The surface that this nanobody covered on its target, a type III secretion system chaperone from a Parachlamydiaceae bacterium, lay mainly along a helix near the C-terminus, where acidic and aromatic side chains were interspersed. Nearby loops and parts of an N-terminal helix and a strand completed the site. All structures and outcomes were computed rather than measured, with each change in binding reflecting how a predictive model rated the variant's interface.

Target sequence: MLDNFMRQLSKDLQMDDPFEAVRPGIYEYWIEEDTVILISTLTPFGFTLSSVLGPYPKDKEDDFFLSMMAGNLFGKETFGATLGLDGNGHKMVLSREIDRRVNYPEFKEILEDFFHIATFWREQAGLIKKEVSSP

Starting nanobody, numbered sequentially along the chain: QVQLQESGGGLVQAGGSLRLSCAASGSKSRFFAMGWYRQAPGKQREFVAISTLGSTSDAGSVKGRFTISRDNAKNTVYLQMNSLEPEDTAVYYCNVRKGFKEYWGQGTQVTVSA

The two are predicted to dock like this:
Amino acid sequence: MLDNFMRQLSKDLQMDDPFEAVRPGIYEYWIEEDTVILISTLTPFGFTLSSVLGPYPKDKEDDFFLSMMAGNLFGKETFGATLGLDGNGHKMVLSREIDRRVNYPEFKEILEDFFHIATFWREQAGLIKKEVSSP
Amino acid sequence: QVQLQESGGGLVQAGGSLRLSCAASGSKSRFFAMGWYRQAPGKQREFVAISTLGSTSDAGSVKGRFTISRDNAKNTVYLQMNSLEPEDTAVYYCNVRKGFKEYWGQGTQVTVSA
């Protein structure tokens, strides 16, 4: 099932190098050089999306945590994804479970939304690399 | 191919108001998000405001002065900018998020004179 979805996704994105599983039932969608979405099969539950986004900003810690809590509480901003911290409390982690009964269009939309939620929170945390400012 | 058309920039005195518009074309399916970033000379591009399908968010530096809104039927996002300050002077860029991509407008200049 996941292999079929990833094959369809490779076609839809017109990729020169189609997605290949890095291990049976595990795919990687790289956002940037240091950030990846892990797409994993979990029987009997279906699929899991997860991404370690990076450290949260230290200079506005309380305000940033309130934003994270508000995002999780409203659900709609995360579209069923959960934003939290890793076991050490230092890095943001985004996760989403996907029901095994989703069809390909639903899977693709959930993955697209997850991608954008991840990149948005990385931007808010100041984790997107600065472009070279001198031409 | 998504294309963005920005409008509404210009010169305004401090304390004044402007309304930016950005219309997206080239797709009939939903956009995850539509928003605004800005870049002053010699500075990095910074987030201003974003509208998702269920919510809005804005940068603390513009809180209470700028209001983002979205017309999904027209695929158009608006930025109402009130109580403008000289520090708001920048090129304002429309940003839309769809599929696994971001799309950027060409930018519109906003200049706030003292």

In the starting model, binder Phe100 in CDR3 sat in a largely hydrophobic pocket formed by target Leu9, Leu13, Tyr29, Leu111, Glu112 and Phe115. Binder Arg97 lay against target His116, hydrogen-bonded to Thr119 and formed a salt bridge with Glu123. In CDR1, Arg30 paired with target Glu109 and Asp113, while binder Phe32 rested on target Phe79, Asp113, His116 and Ile117. Binder Phe47 and Ile50 covered target Phe120. Each variant was built from, and compared with, the best design up to that point, termed the template.

F100I left the binder's predicted hold on the target far looser than that of the template. Phenylalanine had filled the hydrophobic pocket, whereas the isoleucine variant could not be placed reliably on the target. Isoleucine is also nonpolar, but it is shorter and branches close to the backbone, so it probably could not reproduce the reach and flat surface of the ring.

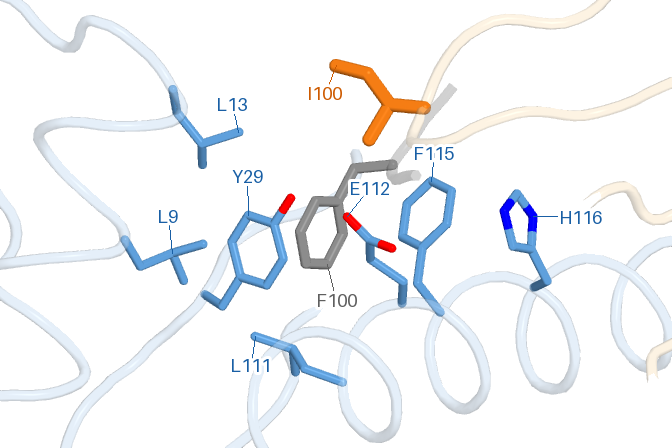
F100I is shown with the old side chain in gray, the new one in orange and target residues, including Leu9, Leu13, Tyr29 and Phe115, in blue. Here and below, any dashes link polar atoms that lie close in one sampled model; a bond that most other predictions lack is treated as absent in the text.

With F100V, the outcome for modelled binding was a large decline. The contacts of the phenylalanine gave way to an uncertain binding arrangement. Valine is smaller still than isoleucine and presumably left much of the space between target Leu13, Tyr29 and Phe115 empty.

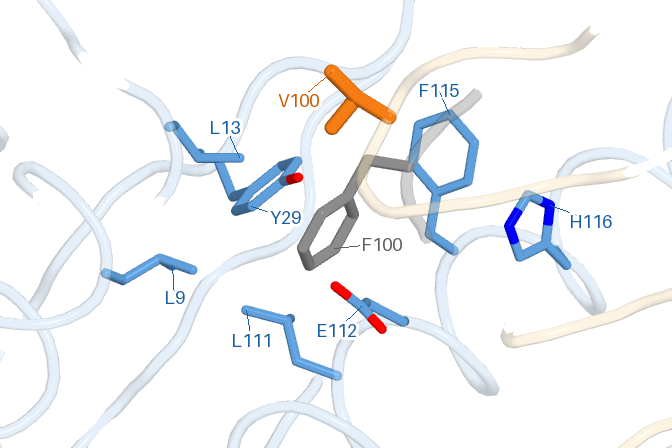
F100V is shown among target Leu9, Leu13, Tyr29, Leu111 and Phe115.

Taken alone, F100M was expected to bind much less tightly than the template. No dependable complex emerged to compare with the original pocket contacts. Methionine is long, flexible and unbranched, so the result suggested that hydrophobicity and reach were insufficient without a rigid aromatic ring beside target Tyr29 and Phe115.

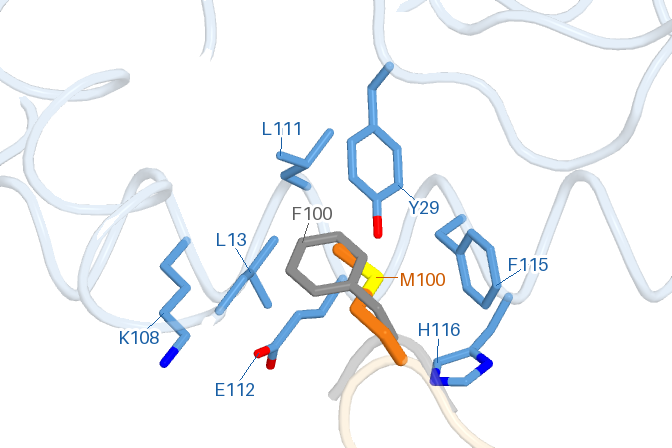
F100M is shown with target Leu13, Tyr29, Leu111, Glu112 and Phe115.

R97Y, also in CDR3, loosened the computed hold greatly. Arginine had engaged target His116, Thr119 and Glu123, but with tyrosine the binder's position was unresolved. A rigid, neutral ring may have been a poor substitute for a flexible, positively charged chain on this acidic helix.

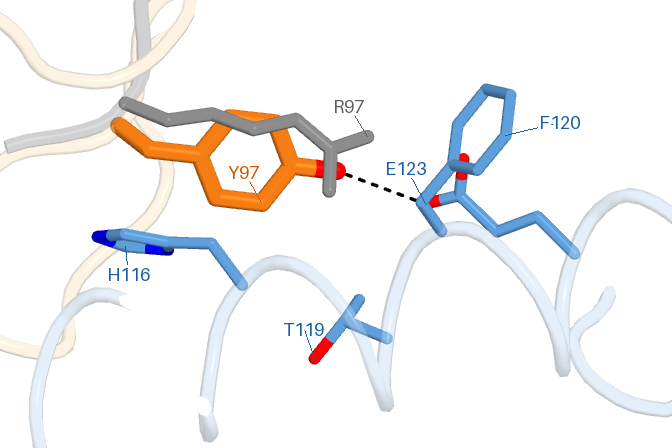
R97Y is shown with target His116, Thr119, Phe120 and Glu123.

The paired replacement S55K+G99T brought a decline in predicted binding. In CDR2, Ser55 had no stable partner, and lysine reached target Glu77. In CDR3, Gly99 had made a backbone hydrogen bond to target His116, whereas threonine only grazed His116 and Glu112. The backbone of binder Lys98 bonded to the histidine instead, and binder Phe47 lost target Gln124. A branched residue in place of glycine may have distorted the loop next to binder Phe100, although the effects of the two replacements were not separated.

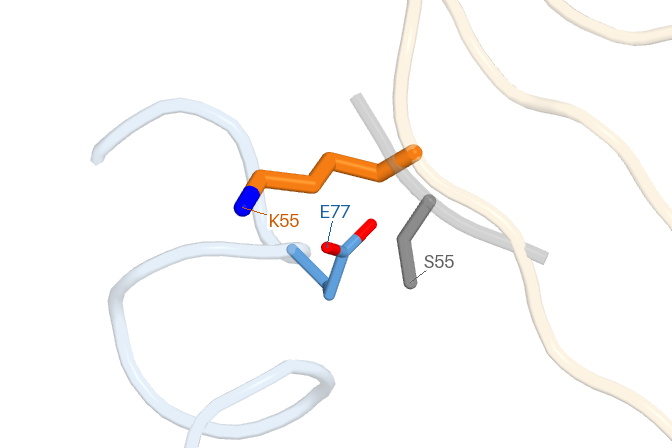
S55K is shown with target Glu77.

The F100E variant was predicted to bind far more weakly than the template. The pocket contacts of phenylalanine were again replaced by a complex too uncertain to interpret. Burying a carboxylate among leucines and next to target Glu112 would probably incur both a cost for shedding water and charge repulsion.

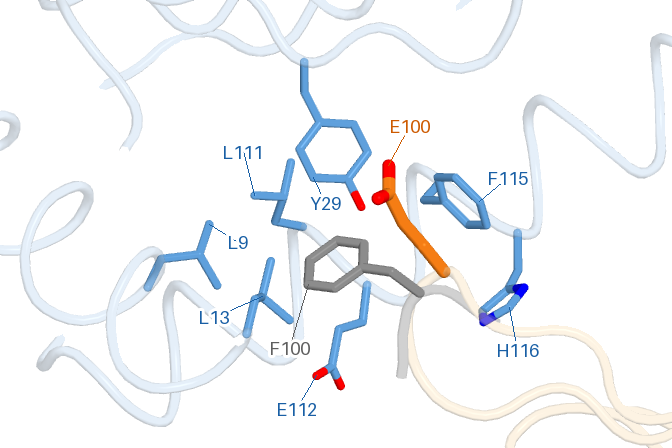
F100E is overlaid on the earlier design's pose, with target Leu9, Leu13, Tyr29, Glu112 and Phe115.

K98V left the modelled hold tighter, and this variant became the template. The CDR3 residue only brushed target His116, whether as lysine or as valine, so its own contacts did not explain the gain. Elsewhere, binder Thr52 came to rest on target Phe79. Valine favors an extended backbone and may have steadied the loop carrying binder Arg97 and Phe100.

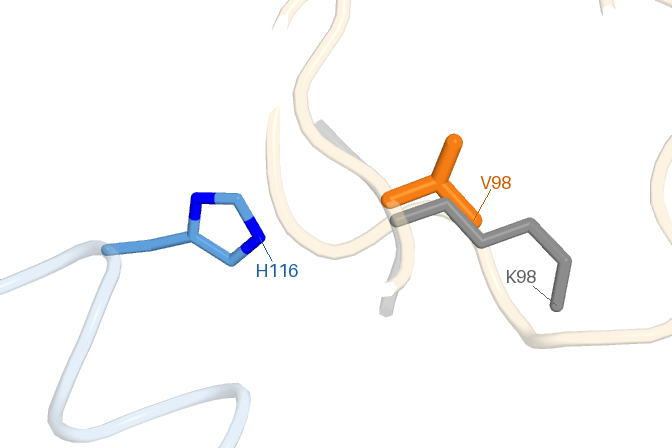
K98V is shown beside target His116.

When L53Y was introduced into CDR2, predicted binding was essentially unchanged, and leucine was retained. In the template, Leu53 made only marginal contact with target Phe79, while tyrosine packed against it. Binder Ser29 also gained a hydrogen bond to target Glu112, but binder Phe47 lost target Gln124. These gains and losses may have offset each other.

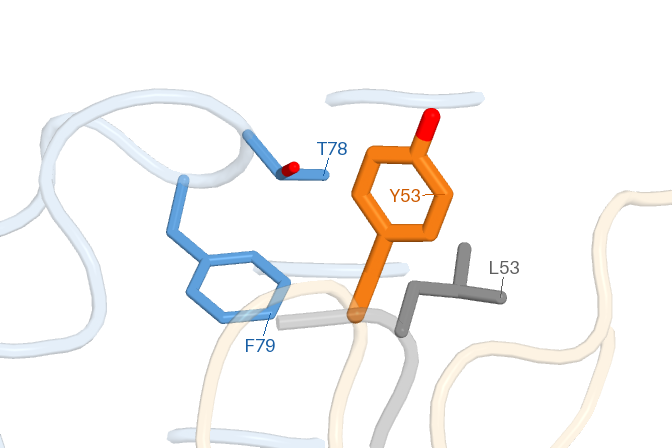
L53Y is shown with target Thr78 and Phe79.

The R97V+V98G variant was expected to bind much less tightly than the template. Arg97 had lain against target His116 and Phe120, hydrogen-bonded to the His116 backbone and paired with Glu123, while binder Val98 had scarcely met the target. No trustworthy placement was obtained for the variant. Valine lacks the length and charge of arginine, and glycine could have made CDR3 more mobile, so either replacement or both may have been responsible.

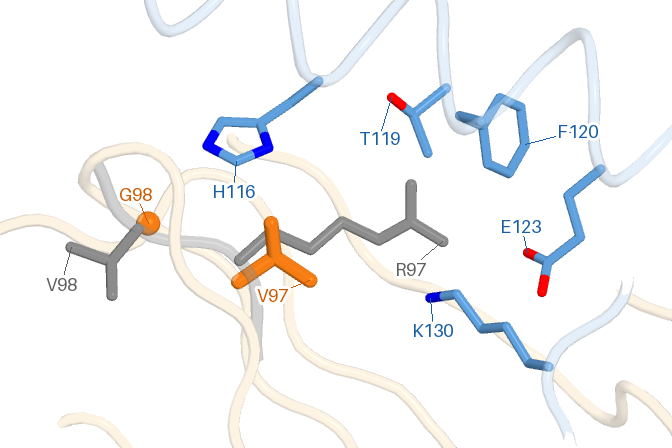
R97V+V98G is shown with target His116, Thr119, Phe120, Glu123 and Lys130.

L53R tightened the predicted hold and was carried forward alongside K98V. The glancing contact of leucine with target Phe79 was exchanged for a salt bridge to Asp113, although binder Arg45 lost its contact with target Val132. Since added packing by tyrosine had made little difference, this position appeared to gain more from complementing the negative charge of the helix.

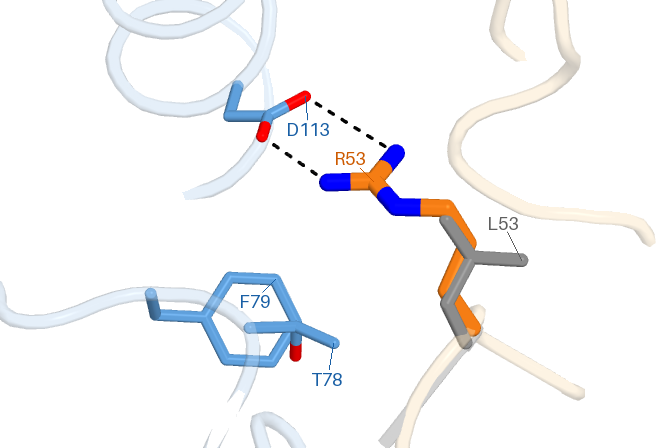
L53R is shown with target Thr78, Phe79 and Asp113.

At the adjacent CDR2 position, T52K produced a large decline in computed binding. Lysine kept the contact that threonine had made with target Phe79 and added a salt bridge to Glu77, but the binder shifted on the target. Framework Tyr37 lost both its hydrogen bond and its packing with target Glu123, and binder Gln39 parted from target Val132. The longer side chain seemed to be accommodated only at the expense of contacts elsewhere.

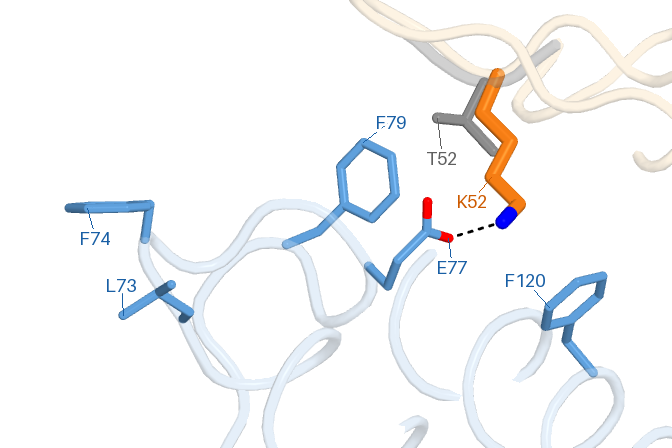
T52K is shown with target Leu73, Phe74, Glu77, Phe79 and Phe120.

The F31I+S55G variant was predicted to bind more tightly than the template, and both replacements were kept. Neither altered its own contacts: position 31 in CDR1 had no persistent partner, and position 55 in CDR2 still only skimmed target Phe74. However, binder Phe32 and Ile50 now packed against that ring, binder Gln44 reached target Val132, and binder Glu102 no longer lay close to the like-charged target Glu123. The benefit was probably indirect, perhaps a closer seating of the loops, and could not be assigned to either replacement alone.

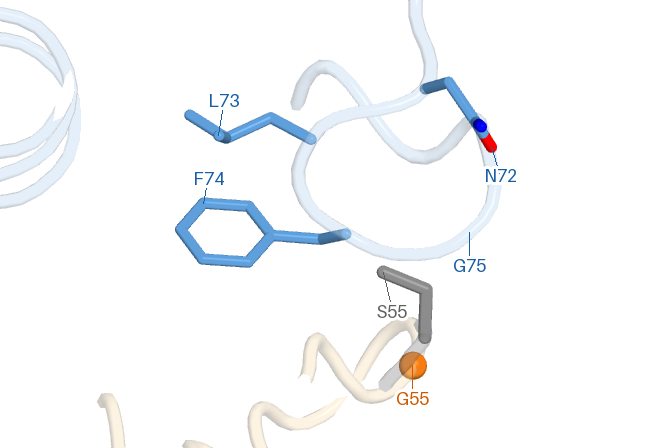
S55G is shown with target Asn72, Leu73, Phe74 and Gly75.

F100V, made this time on the updated template, left the modelled hold far looser. Here the complex could be interpreted: valine still met target Tyr29 and Phe115 but no longer reached Leu9, Leu13, Leu111 or Glu112. Binder Phe47 gained target Gln124, and binder Gln44 lost target Val132. This supported the inference that a small side chain underfilled the pocket, a defect for which the accumulated improvements did not compensate.

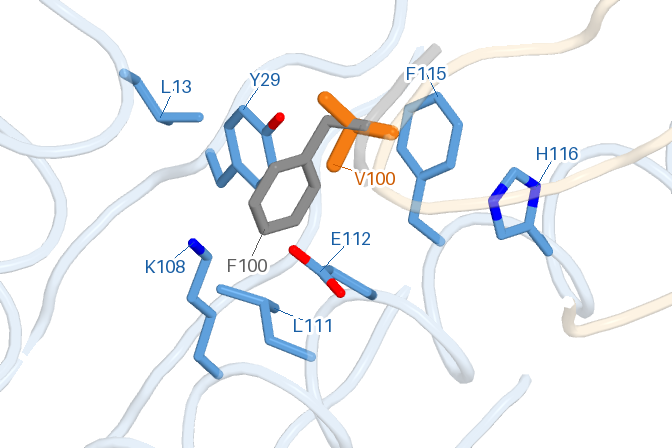
F100V is shown with target Leu13, Tyr29, Leu111, Glu112 and Phe115.

The replacement R97K gave no appreciable change in predicted binding, and arginine stayed in the template. Lysine still lay against target His116 and near the like-charged Lys130, but lacked the hydrogen bond to Thr119 and the salt bridge to Glu123. Binder Gln44 also lost target Val132. Those particular polar bonds therefore seemed dispensable. Set beside the tyrosine and valine variants, the result suggested that a long, flexible, positive side chain was what mattered.

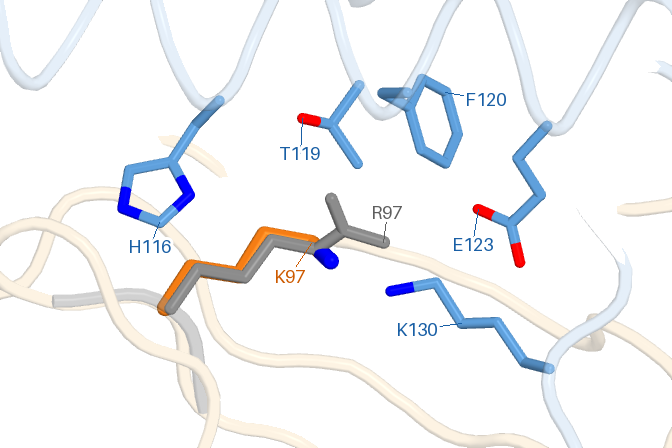
R97K is shown with target His116, Thr119, Glu123 and Lys130.

The R53K+F100W variant was expected to bind less tightly than the template. Lys53 lacked the salt bridge of arginine to target Asp113 and only lightly touched Thr78 and Phe79. Binder Trp100 kept most of the pocket contacts and added a hydrogen bond to target Glu112, but lost Leu9. Binder Phe32, Gln44 and Arg97 also lost their respective links to target Phe74, Val132 and Thr119, while binder Phe47 gained target Gln124. The missing salt bridge, an imperfect fit of the larger ring, or both could have accounted for the decline.

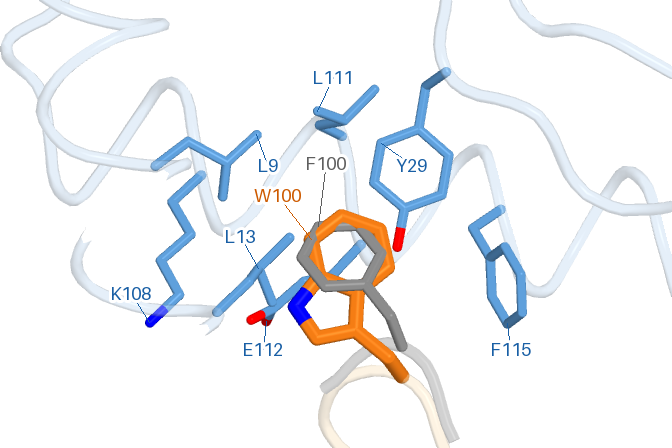
F100W is shown with target Leu9, Leu13, Tyr29, Glu112 and Phe115.

T52Y+G54R weakened the computed hold on the target. Thr52 had rested on target Phe74 and Phe79, whereas tyrosine lay against Glu77. Binder Gly54 had been at the fringe of those same residues, and arginine merely brushed target Lys76. Binder Phe32 and Ile50 both lost target Phe74, and binder Gln44 lost target Val132. Added bulk may have eased CDR2 away from the aromatic patch, in keeping with T52K, though neither replacement was tested singly.

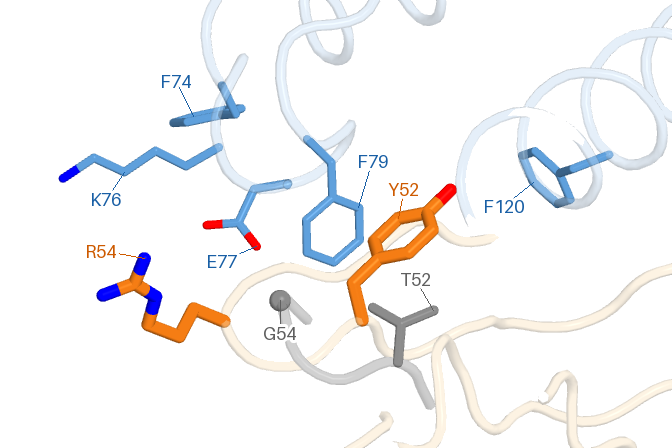
T52Y+G54R is shown with target Phe74, Lys76, Glu77 and Phe79.

With S57M in CDR2, modelled binding remained about the same, and the template was kept. Serine had hydrogen-bonded to the backbone of target Leu73, and methionine instead packed against Phe120. Binder Phe47 gained target Gln124, but binder Phe32, Ile50 and Thr52 all lost target Phe74. The new hydrophobic contact apparently did no more than balance what was given up.

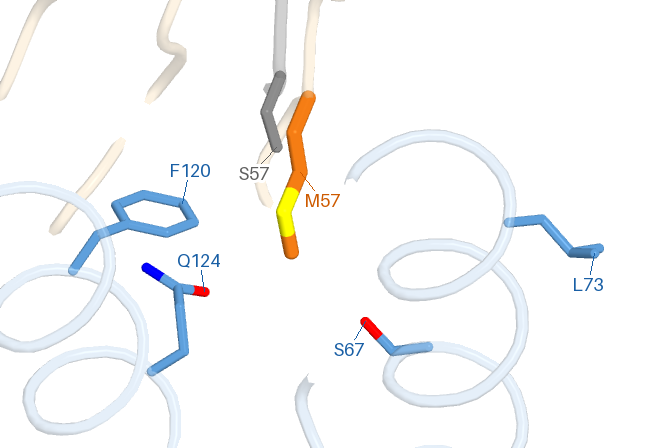
S57M is shown with target Ser67, Leu73, Phe120 and Gln124.

The best design overall carried F31I+L53R+S55G+K98V. It was predicted to bind far better than the starting nanobody, and its interface was modelled with confidence.

Final sequence: QVQLQESGGGLVQAGGSLRLSCAASGSKSRIFAMGWYRQAPGKQREFVAISTRGGTSDAGSVKGRFTISRDNAKNTVYLQMNSLEPEDTAVYYCNVRVGFKEYWGQGTQVTVSA

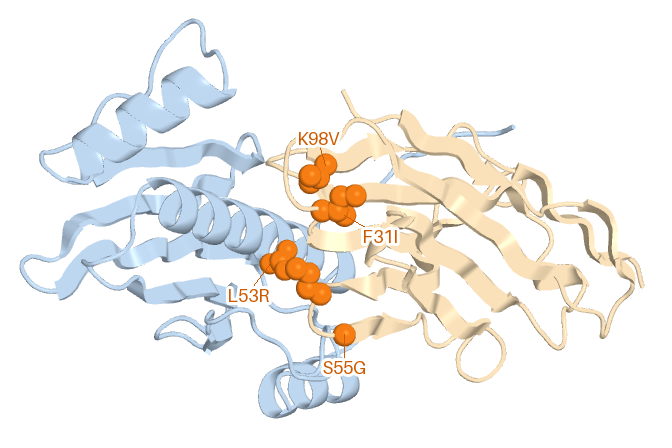
The whole final complex is shown with the target in pale blue, the binder in pale orange and the side chains that differ from the start as orange spheres.

Taken together, the predictions favored a binder anchored by CDR3, with phenylalanine at position 100 filling the hydrophobic pocket and arginine or lysine at position 97 lying against target His116. They also favored charge complementarity along the acidic helix, where binder Arg53 paired with target Asp113 and binder Arg30, which was never varied, with target Glu109. Binder Phe32, Phe47, Ile50 and a compact Thr52 covered the aromatic surface of target Phe74, Phe79 and Phe120, while framework residues met target Glu123 and the C-terminal tail. Positions with little direct contact also counted: the best design had valine at 98, kept glycine at 99, and combined isoleucine at 31 with glycine at 55.

The predictions disfavored aliphatic or acidic side chains at binder position 100, tyrosine at 97 and lysine at 52. With less certainty, because the replacements came in pairs, they also disfavored valine at 97 with glycine at 98, lysine at 55 with threonine at 99, lysine at 53 with tryptophan at 100, and added bulk at 52 and 54. A new salt bridge or packing contact offered no predicted advantage when it displaced the binder from the aromatic patch or the helix.